# Minibinder variants against a membrane-anchored ubiquitin-fold protein

The binder covers a patch of β-sheet and adjoining loops on the target, a membrane-anchored ubiquitin-fold protein from Pentapetalae. Aliphatic side chains form the middle of this surface, with charged residues and exposed loop backbone around them.

Target sequence: MAAEELIEVKFRLADGTDIGPSKYSSVTTVGSLKEKIVSQWPKDKENGPKSINDLKLINAGKILENNKTLAESRSPVSEIPGGAITMLVVVRPPTADKNSEKLQDGERKKSGCSCTIL

Starting minibinder, 72 residues: SRMMKFMDAAREALELLDNMFSVPKSERREFAEIAEIFMREAVRVGGRKSRAARMFRRMFYAHRRYVLRRLQ

Co-folded model of the target and the binder:
Amino acid sequence: MAAEELIEVKFRLADGTDIGPSKYSSVTTVGSLKEKIVSQWPKDKENGPKSINDLKLINAGKILENNKTLAESRSPVSEIPGGAITMLVVVRPPTADKNSEKLQDGERKKSGCSCTIL
Amino acid sequence: SRMMKFMDAAREALELLDNMFSVPKSERREFAEIAEIFMREAVRVGGRKSRAARMFRRMFYAHRRYVLRRLQ
């Protein structure tokens, strides 16, 4: 049962800077939130996103998906009645090393190296 | 206050690690990277030379090792 009230959302950057808070409809998509962050990014900061694909939004420890709404993305565990939701914003280029990790070898006896005593 | 901001950032970093149990395998590395970003910010806010921040950093990596071991 989603409240159709406006949800106040504050975005916290990893460097401790906040954007907002601002009020958004519960049906606002994560992608729309990211677009507002890109447009409102302080121009005097160096690490600004070039597009929404450079952003990740995190709420209650979960990475939000662009096509989900605020109502679908908020966590009832961290929900504060009448309070602002704080979402974490990470600006990351797509340069993660995902090719050659030892852990992608399926031939290891278990799904990884175990340091625990057997 | 600075202590409150430190504690909030530290909590977020540890929660991100714990939530790795709930995310698909394809997102786990990214979650760990994001958790580390928040850990570094918590250490910065708390003071890199402060005992509390140094202890938190050690706790963070110990917990990260535990979580990754349980997932793999």

The binder's helix 2 lays Ile34 and Phe38 across target Ile58, Ile63, Leu88 and Val90, while helix 1 reaches target Leu88 and the loop at Gly61. All structures and effects on binding are a prediction model's guesses, presumably reasonable but not measured. Each trial mutates the reference, the best design so far.

## Trial 1: Glu30Phe

Glu30Phe is predicted to weaken binding, so the starting design remains the reference. On helix 2, Glu30 forms a salt bridge with target Lys56 and rests against target Ile63. Phenylalanine cannot pair with a charge in that way, a plausible cause, but the variant is not placed reliably enough to read its contacts.

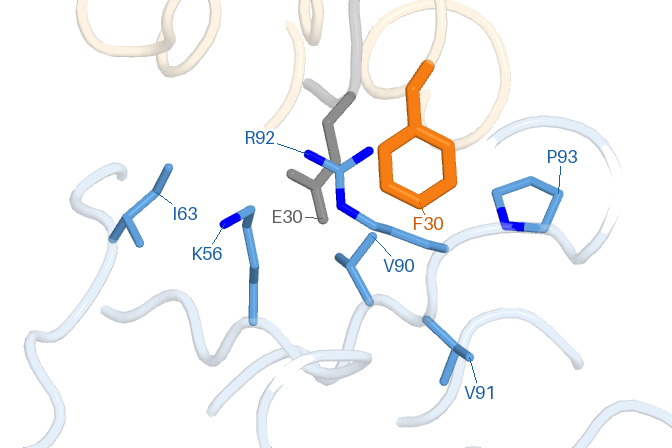
Glu30Phe, with the old side chain gray, the new one orange and target residues, including Lys56 and Ile63, blue. Here and below, any dashes link polar atoms that lie close in one sampled model; the discussion ignores those that don't recur across predictions.

## Trial 2: Leu16Gln

Leu16Gln leaves the ranking about level and is not kept. Leu16, on helix 1, only grazes target Ile58 and Gly61, and glutamine is similarly loose against target Ile58 and Leu88. The binder shifts, bringing its Ile37 onto target Val90. Such light contact probably leaves room for a neutral polar group.

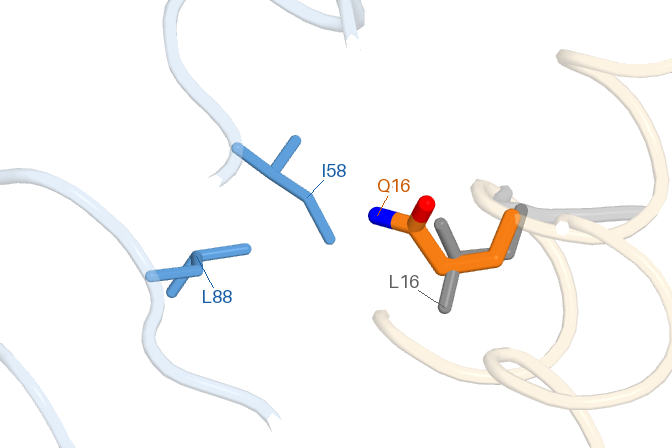
Leu16Gln near target Ile58 and Leu88, with the old binder laid onto the new pose.

## Trial 3: Leu16Tyr and Phe31Ser

With Leu16Tyr and Phe31Ser, the design is less likely to bind, by the model, and both are dropped. Serine removes the helix 2 ring that lies against target Gly61 and Ile63, while tyrosine adds bulk on helix 1. No dependable pose emerges, and neither mutation can be blamed alone.

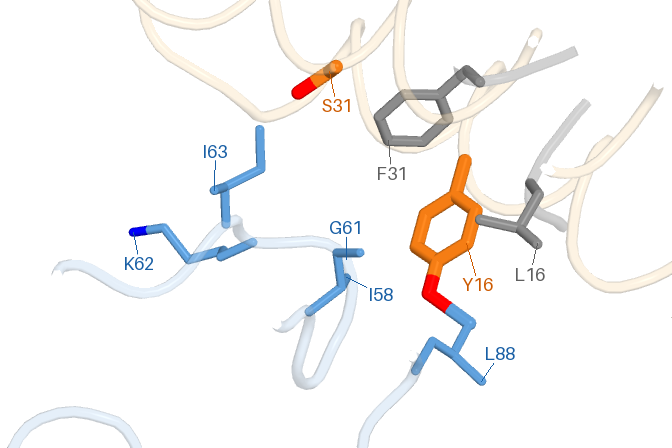
Leu16Tyr and Phe31Ser beside target Ile58, Gly61 and Ile63.

## Trial 4: Glu41Tyr

Glu41Tyr ranks higher and becomes the reference. On helix 2, the glutamate touches target Ala14, whereas tyrosine reaches target Arg12 and Gly16. In the adjusted pose, binder Glu12 gains a hydrogen bond to the backbone of target Ala60. The benefit may come from ring packing or from removing a negative charge near target Asp15.

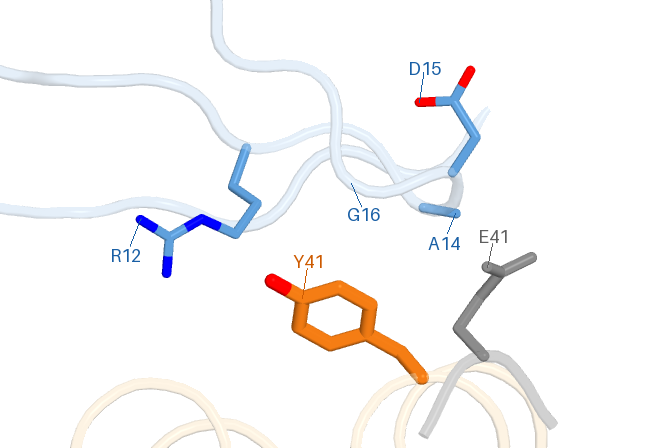
Glu41Tyr with target Arg12, Ala14, Asp15 and Gly16.

## Trial 5: Phe31Tyr

Phe31Tyr is predicted to stabilize the complex and is carried forward. In the reference, Phe31 contacts only target Ile63. Tyrosine keeps that contact, adds target Lys62 and hydrogen-bonds to the Ile63 backbone. Its hydroxyl seems to suit a spot where exposed backbone borders a hydrophobic side chain.

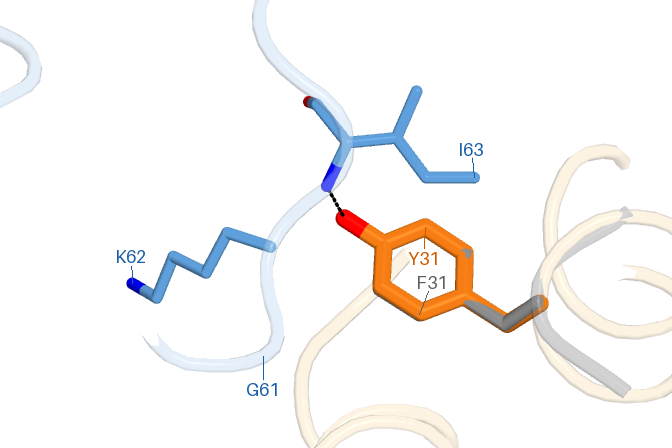
Phe31Tyr beside target Gly61, Lys62 and Ile63, with the old binder overlaid on the new pose.

## Trial 6: Ile34Glu and Arg40Glu

Together, Ile34Glu and Arg40Glu rank far lower and are discarded. Glu34 keeps the isoleucine's contacts with target Lys56, Ile58 and Ile63 and adds salt bridges to target Lys56 and Arg92, while binder Tyr41 leaves target Gly16. Burying a carboxylate against hydrophobic residues probably costs more than those bridges return. Binder position 40 has no lasting contact in either form, though its share is not isolated.

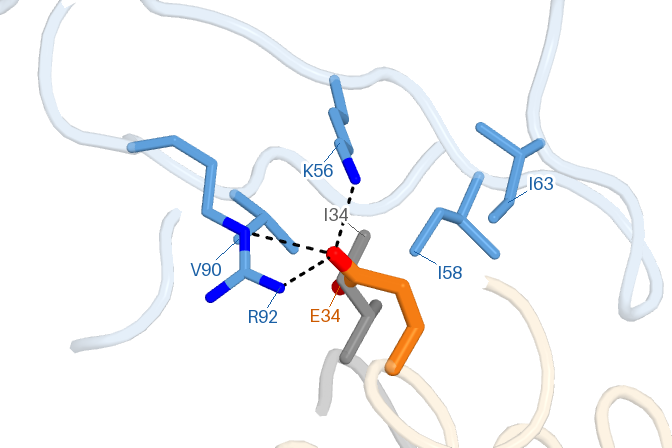
Ile34Glu among target Lys56, Ile58, Ile63 and Arg92.

## Trial 7: Glu15Arg and Tyr41Ala

The pair Glu15Arg and Tyr41Ala is predicted to strengthen binding greatly, and both enter the reference. On helix 1, Arg15 settles against target Ala60, which the glutamate only brushes. Ala41 gives up the tyrosine's contacts and just reaches target Ala14.

As the pose moves, helix 1 takes over the tyrosine's partners: binder Lys5 lies against target Gly16 and hydrogen-bonds to its backbone, and binder Asp8 forms a salt bridge with target Arg12. Removing the ring may make room for this, but the credit belongs to the pair.

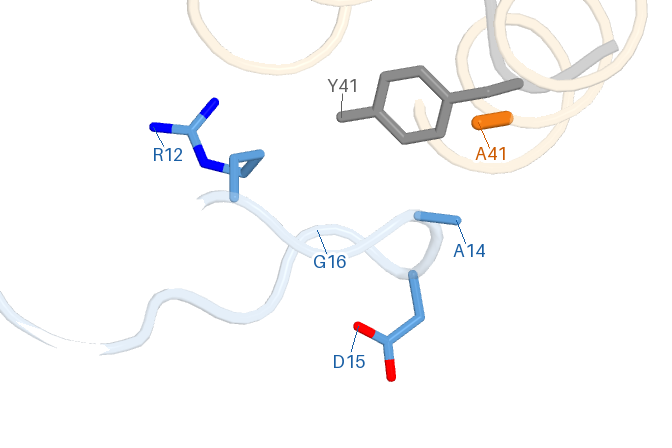
Tyr41Ala with target Arg12, Ala14, Asp15 and Gly16.

## Trial 8: Arg15Val

Arg15Val is predicted to be harmful, so arginine stays. Contact moves from target Ala60 to Gly61 as the binder shifts. Short, β-branched valine may fit this loop less well, and it is generally less favorable in a helix than arginine.

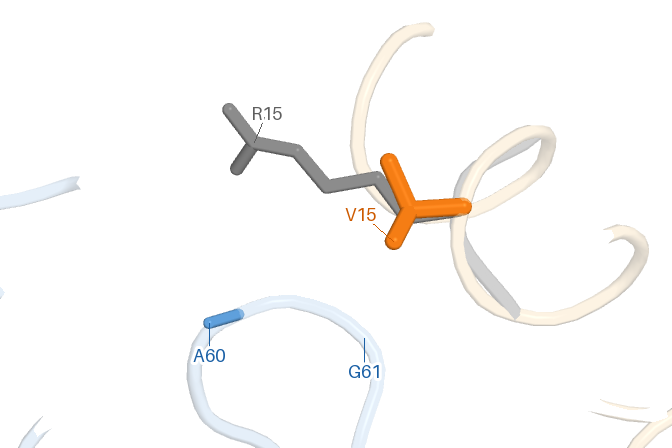
Arg15Val near target Ala60 and Gly61, with the old binder superposed on the new pose.

## Trial 9: Ile34Trp

A steep fall in rank follows Ile34Trp, which is rejected. Ile34 sits against target Lys56, Ile58, Ile63 and Arg92. Tryptophan loses Ile58 and spreads onto target Leu55, Val90 and Val91. Binder Ile37 and Val45 gain target Pro93 and Asp15, respectively, but binder Lys5 leaves target Arg12 and binder Phe38 leaves target Ile58. The large ring appears to lever the helices out of their preferred seat.

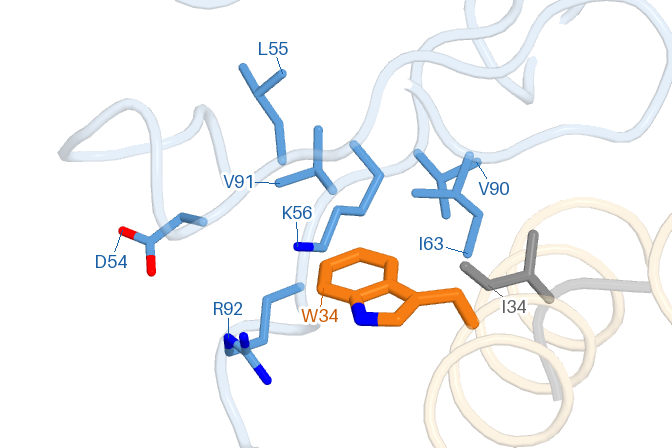
Ile34Trp among target Leu55, Lys56, Ile63, Val90, Val91 and Arg92.

## Trial 10: Tyr31Ser and Phe38Leu

Combining Tyr31Ser with Phe38Leu is predicted to be harmless, without displacing the reference. Ser31 loses the tyrosine's hydrogen bond and scarcely meets target Ile63. Leu38 covers target Ile58, Leu88 and Val90, just as phenylalanine does. Either leucine offsets a loss at binder position 31, or the tyrosine matters less in this background.

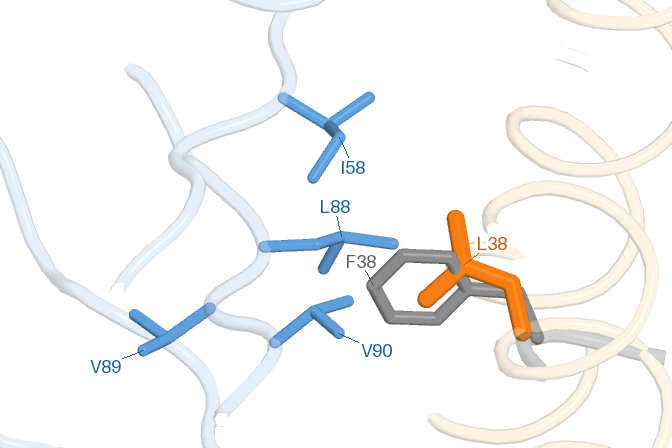
Phe38Leu against target Ile58, Leu88 and Val90.

## Trial 11: Ile34Trp and Val43Ser

Ile34Trp with Val43Ser is predicted to destabilize the complex severely, and neither is kept. Tryptophan makes the same contacts as in trial 9, while binder position 43 stays off the interface. Binder Lys5 and Asp8 both lose target Arg12, and binder Glu12 loses its hydrogen bond to target Ala60. Since tryptophan alone also ranks far lower, it is the likely cause.

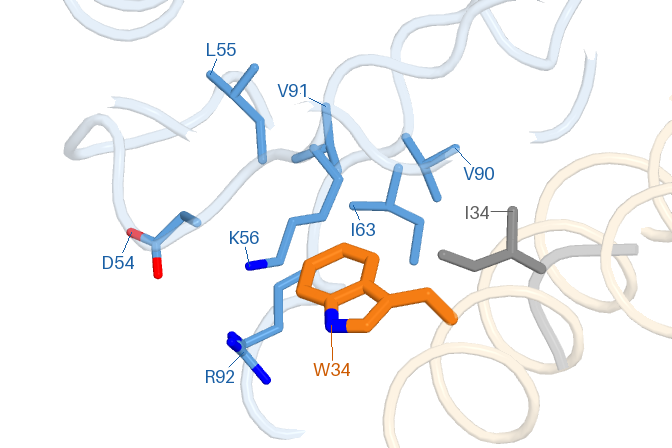
Ile34Trp with target Leu55, Lys56, Ile63 and Val90 through Arg92.

## Trial 12: Glu36Gln

Glu36Gln makes no clear difference to predicted binding, and the reference stands. Although the pose moves, neither side chain at this helix 2 position holds a contact with the target, which probably explains why the charge is dispensable.

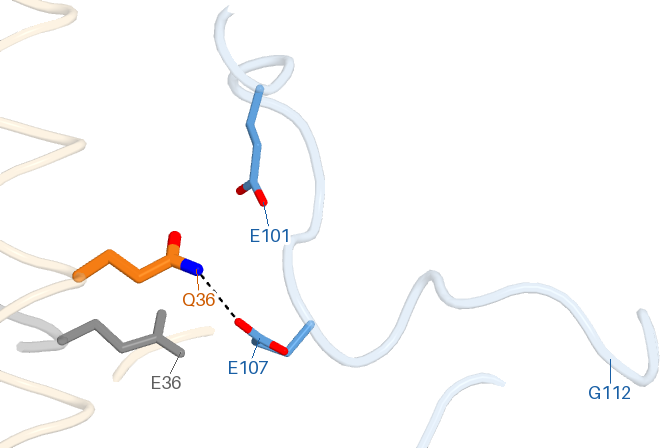
Glu36Gln with target Glu101, Glu107 and Gly112.

## Trial 13: Ile37Tyr

Ile37Tyr ranks lower and is set aside. On helix 2, tyrosine retains the isoleucine's contact with target Val90, adds target Ala14 and hydrogen-bonds to the backbone of target Val91. The pose shifts, but these apparently favorable contacts do not explain the drop.

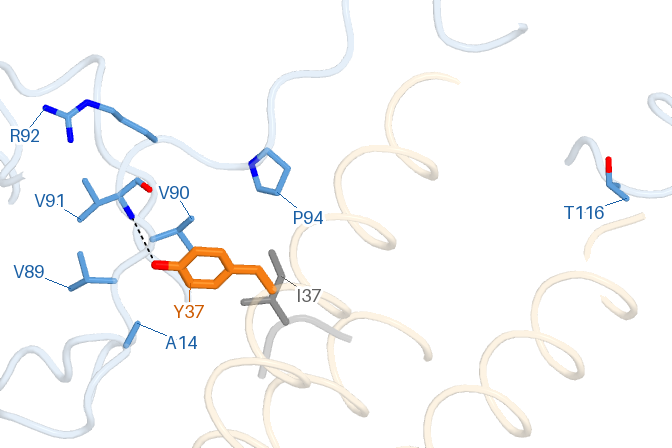
Ile37Tyr near target Ala14, Val90 and Val91.

## Trial 14: Glu33Leu and Phe38Ile

Glu33Leu and Phe38Ile make the design more likely to bind, by the model, and both are adopted. On helix 2, Leu33 trades a salt bridge with target Arg92 for packing against target Pro94. Ile38 retains target Ile58, Leu88 and Val90. Binder Ile34 leaves target Lys56 and joins binder Ile37 on target Pro93, while binder Leu16 gains target Lys62. Extending nonpolar contact onto the prolines may account for the gain, though neither mutation is tested alone.

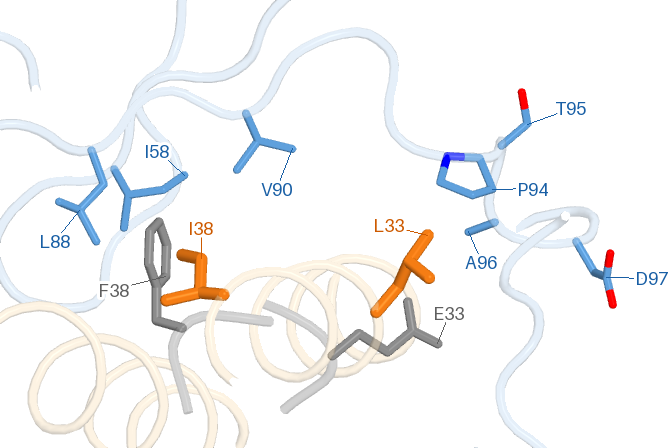
Phe38Ile and Glu33Leu with target Ile58, Leu88, Val90 and Pro94.

## Trial 15: Leu16Glu

Leu16Glu is predicted to weaken binding sharply, so leucine remains. Glutamate still meets target Ile58 and Gly61 but loses Lys62. Helix 1 also loosens: its Lys5 leaves target Arg12, and its Glu12 loses both packing and hydrogen bond at target Ala60. Glutamine is tolerated here in an earlier background, which suggests that the difficulty is charge beside the hydrophobic patch.

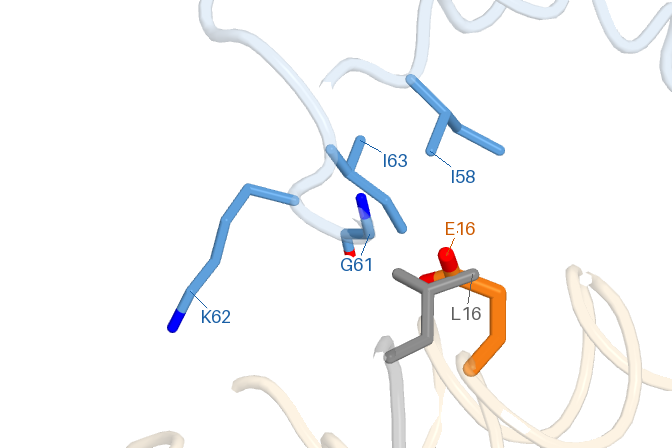
Leu16Glu beside target Ile58, Gly61 and Lys62.

## Trial 16: Leu16Met

Leu16Met ranks alongside the reference and is not adopted. Methionine keeps target Ile58 and Gly61 and exchanges Lys62 for Ile63. Among other adjustments, binder Asn19 gains a hydrogen bond to the backbone of target Ala60, and binder Ile34 swaps target Val90 for Lys56. A flexible, uncharged side chain apparently serves as well as leucine.

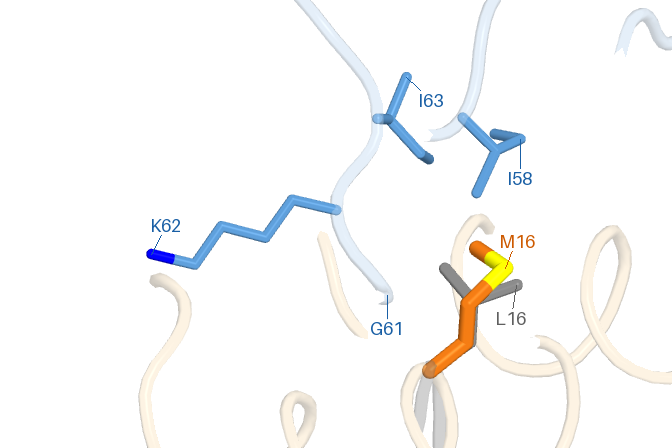
Leu16Met beside target Ile58, Gly61, Lys62 and Ile63.

## Trial 17: Arg29Tyr and Ile38Gly

Arg29Tyr plus Ile38Gly is predicted to be harmful, leaving the reference unchanged. Both helix 2 positions disengage: Tyr29 lacks the arginine's contact with target Ala96, and Gly38 has no side chain to cover target Ile58, Leu88 and Val90. Glycine, which also tends to destabilize helices, is the likelier cause, but the two effects are not separated.

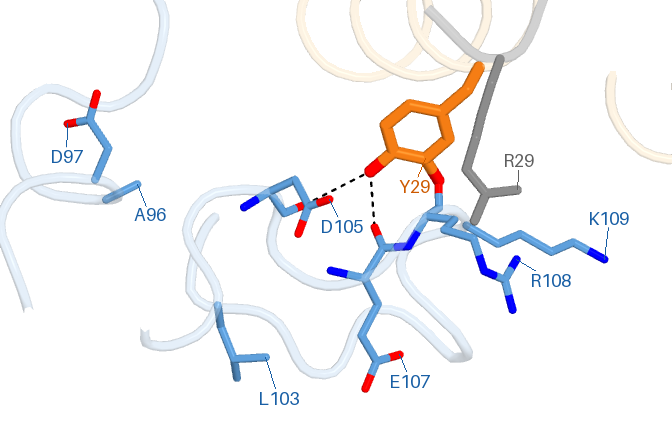
Arg29Tyr with target residues including Ala96 and Asp97.

## The best design

The design from trial 14 is the best overall, ranking far above the start with a confidently predicted interface. Relative to the start, it carries Glu15Arg, Phe31Tyr, Glu33Leu, Phe38Ile and Glu41Ala.

Final sequence: SRMMKFMDAAREALRLLDNMFSVPKSERREYALIAEIIMRAAVRVGGRKSRAARMFRRMFYAHRRYVLRRLQ

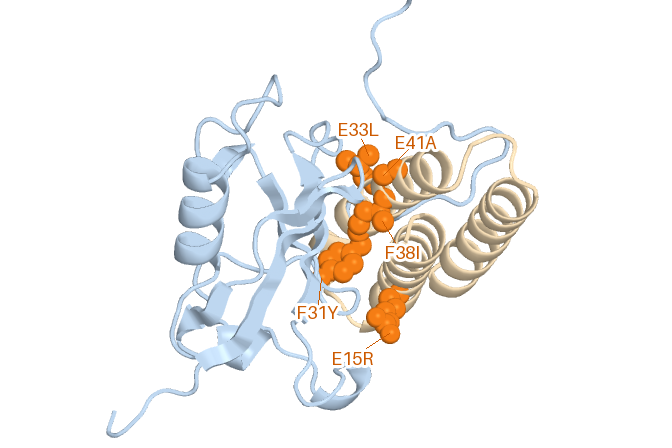
The final complex, with the target pale blue, the binder pale orange and side chains that differ from the start as orange spheres.

## What this target wants from a binder

The predictions favor medium-sized aliphatic side chains at binder positions 34, 37 and 38, covering target Ile58, Ile63, Leu88, Val90 and Pro93. Binder Leu33, favored together with Ile38, extends this strip to target Pro94. Binder position 16 suits an uncharged residue such as leucine or methionine.

At the rim, the favored design pairs binder Glu30 with target Lys56 and binder Asp8 with target Arg12. Binder Glu12, Asn19 and Tyr31 hydrogen-bond to the target backbone from Ala60 to Ile63, although Ser31 is tolerated alongside Leu38. Binder Arg15 combined with a small Ala41 accompanies the pose in which binder Lys5 reaches target Gly16.

On the binder, the predictions argue against aromatic bulk at positions 30, 34 and 37, valine at 15 and negative charge at 16. Glutamate at 34 and glycine at 38 also look unfavorable, though each is seen only in a pair. Added contacts alone do not earn a higher rank, and the model appears to prefer side chains whose size and polarity match the hydrophobic center.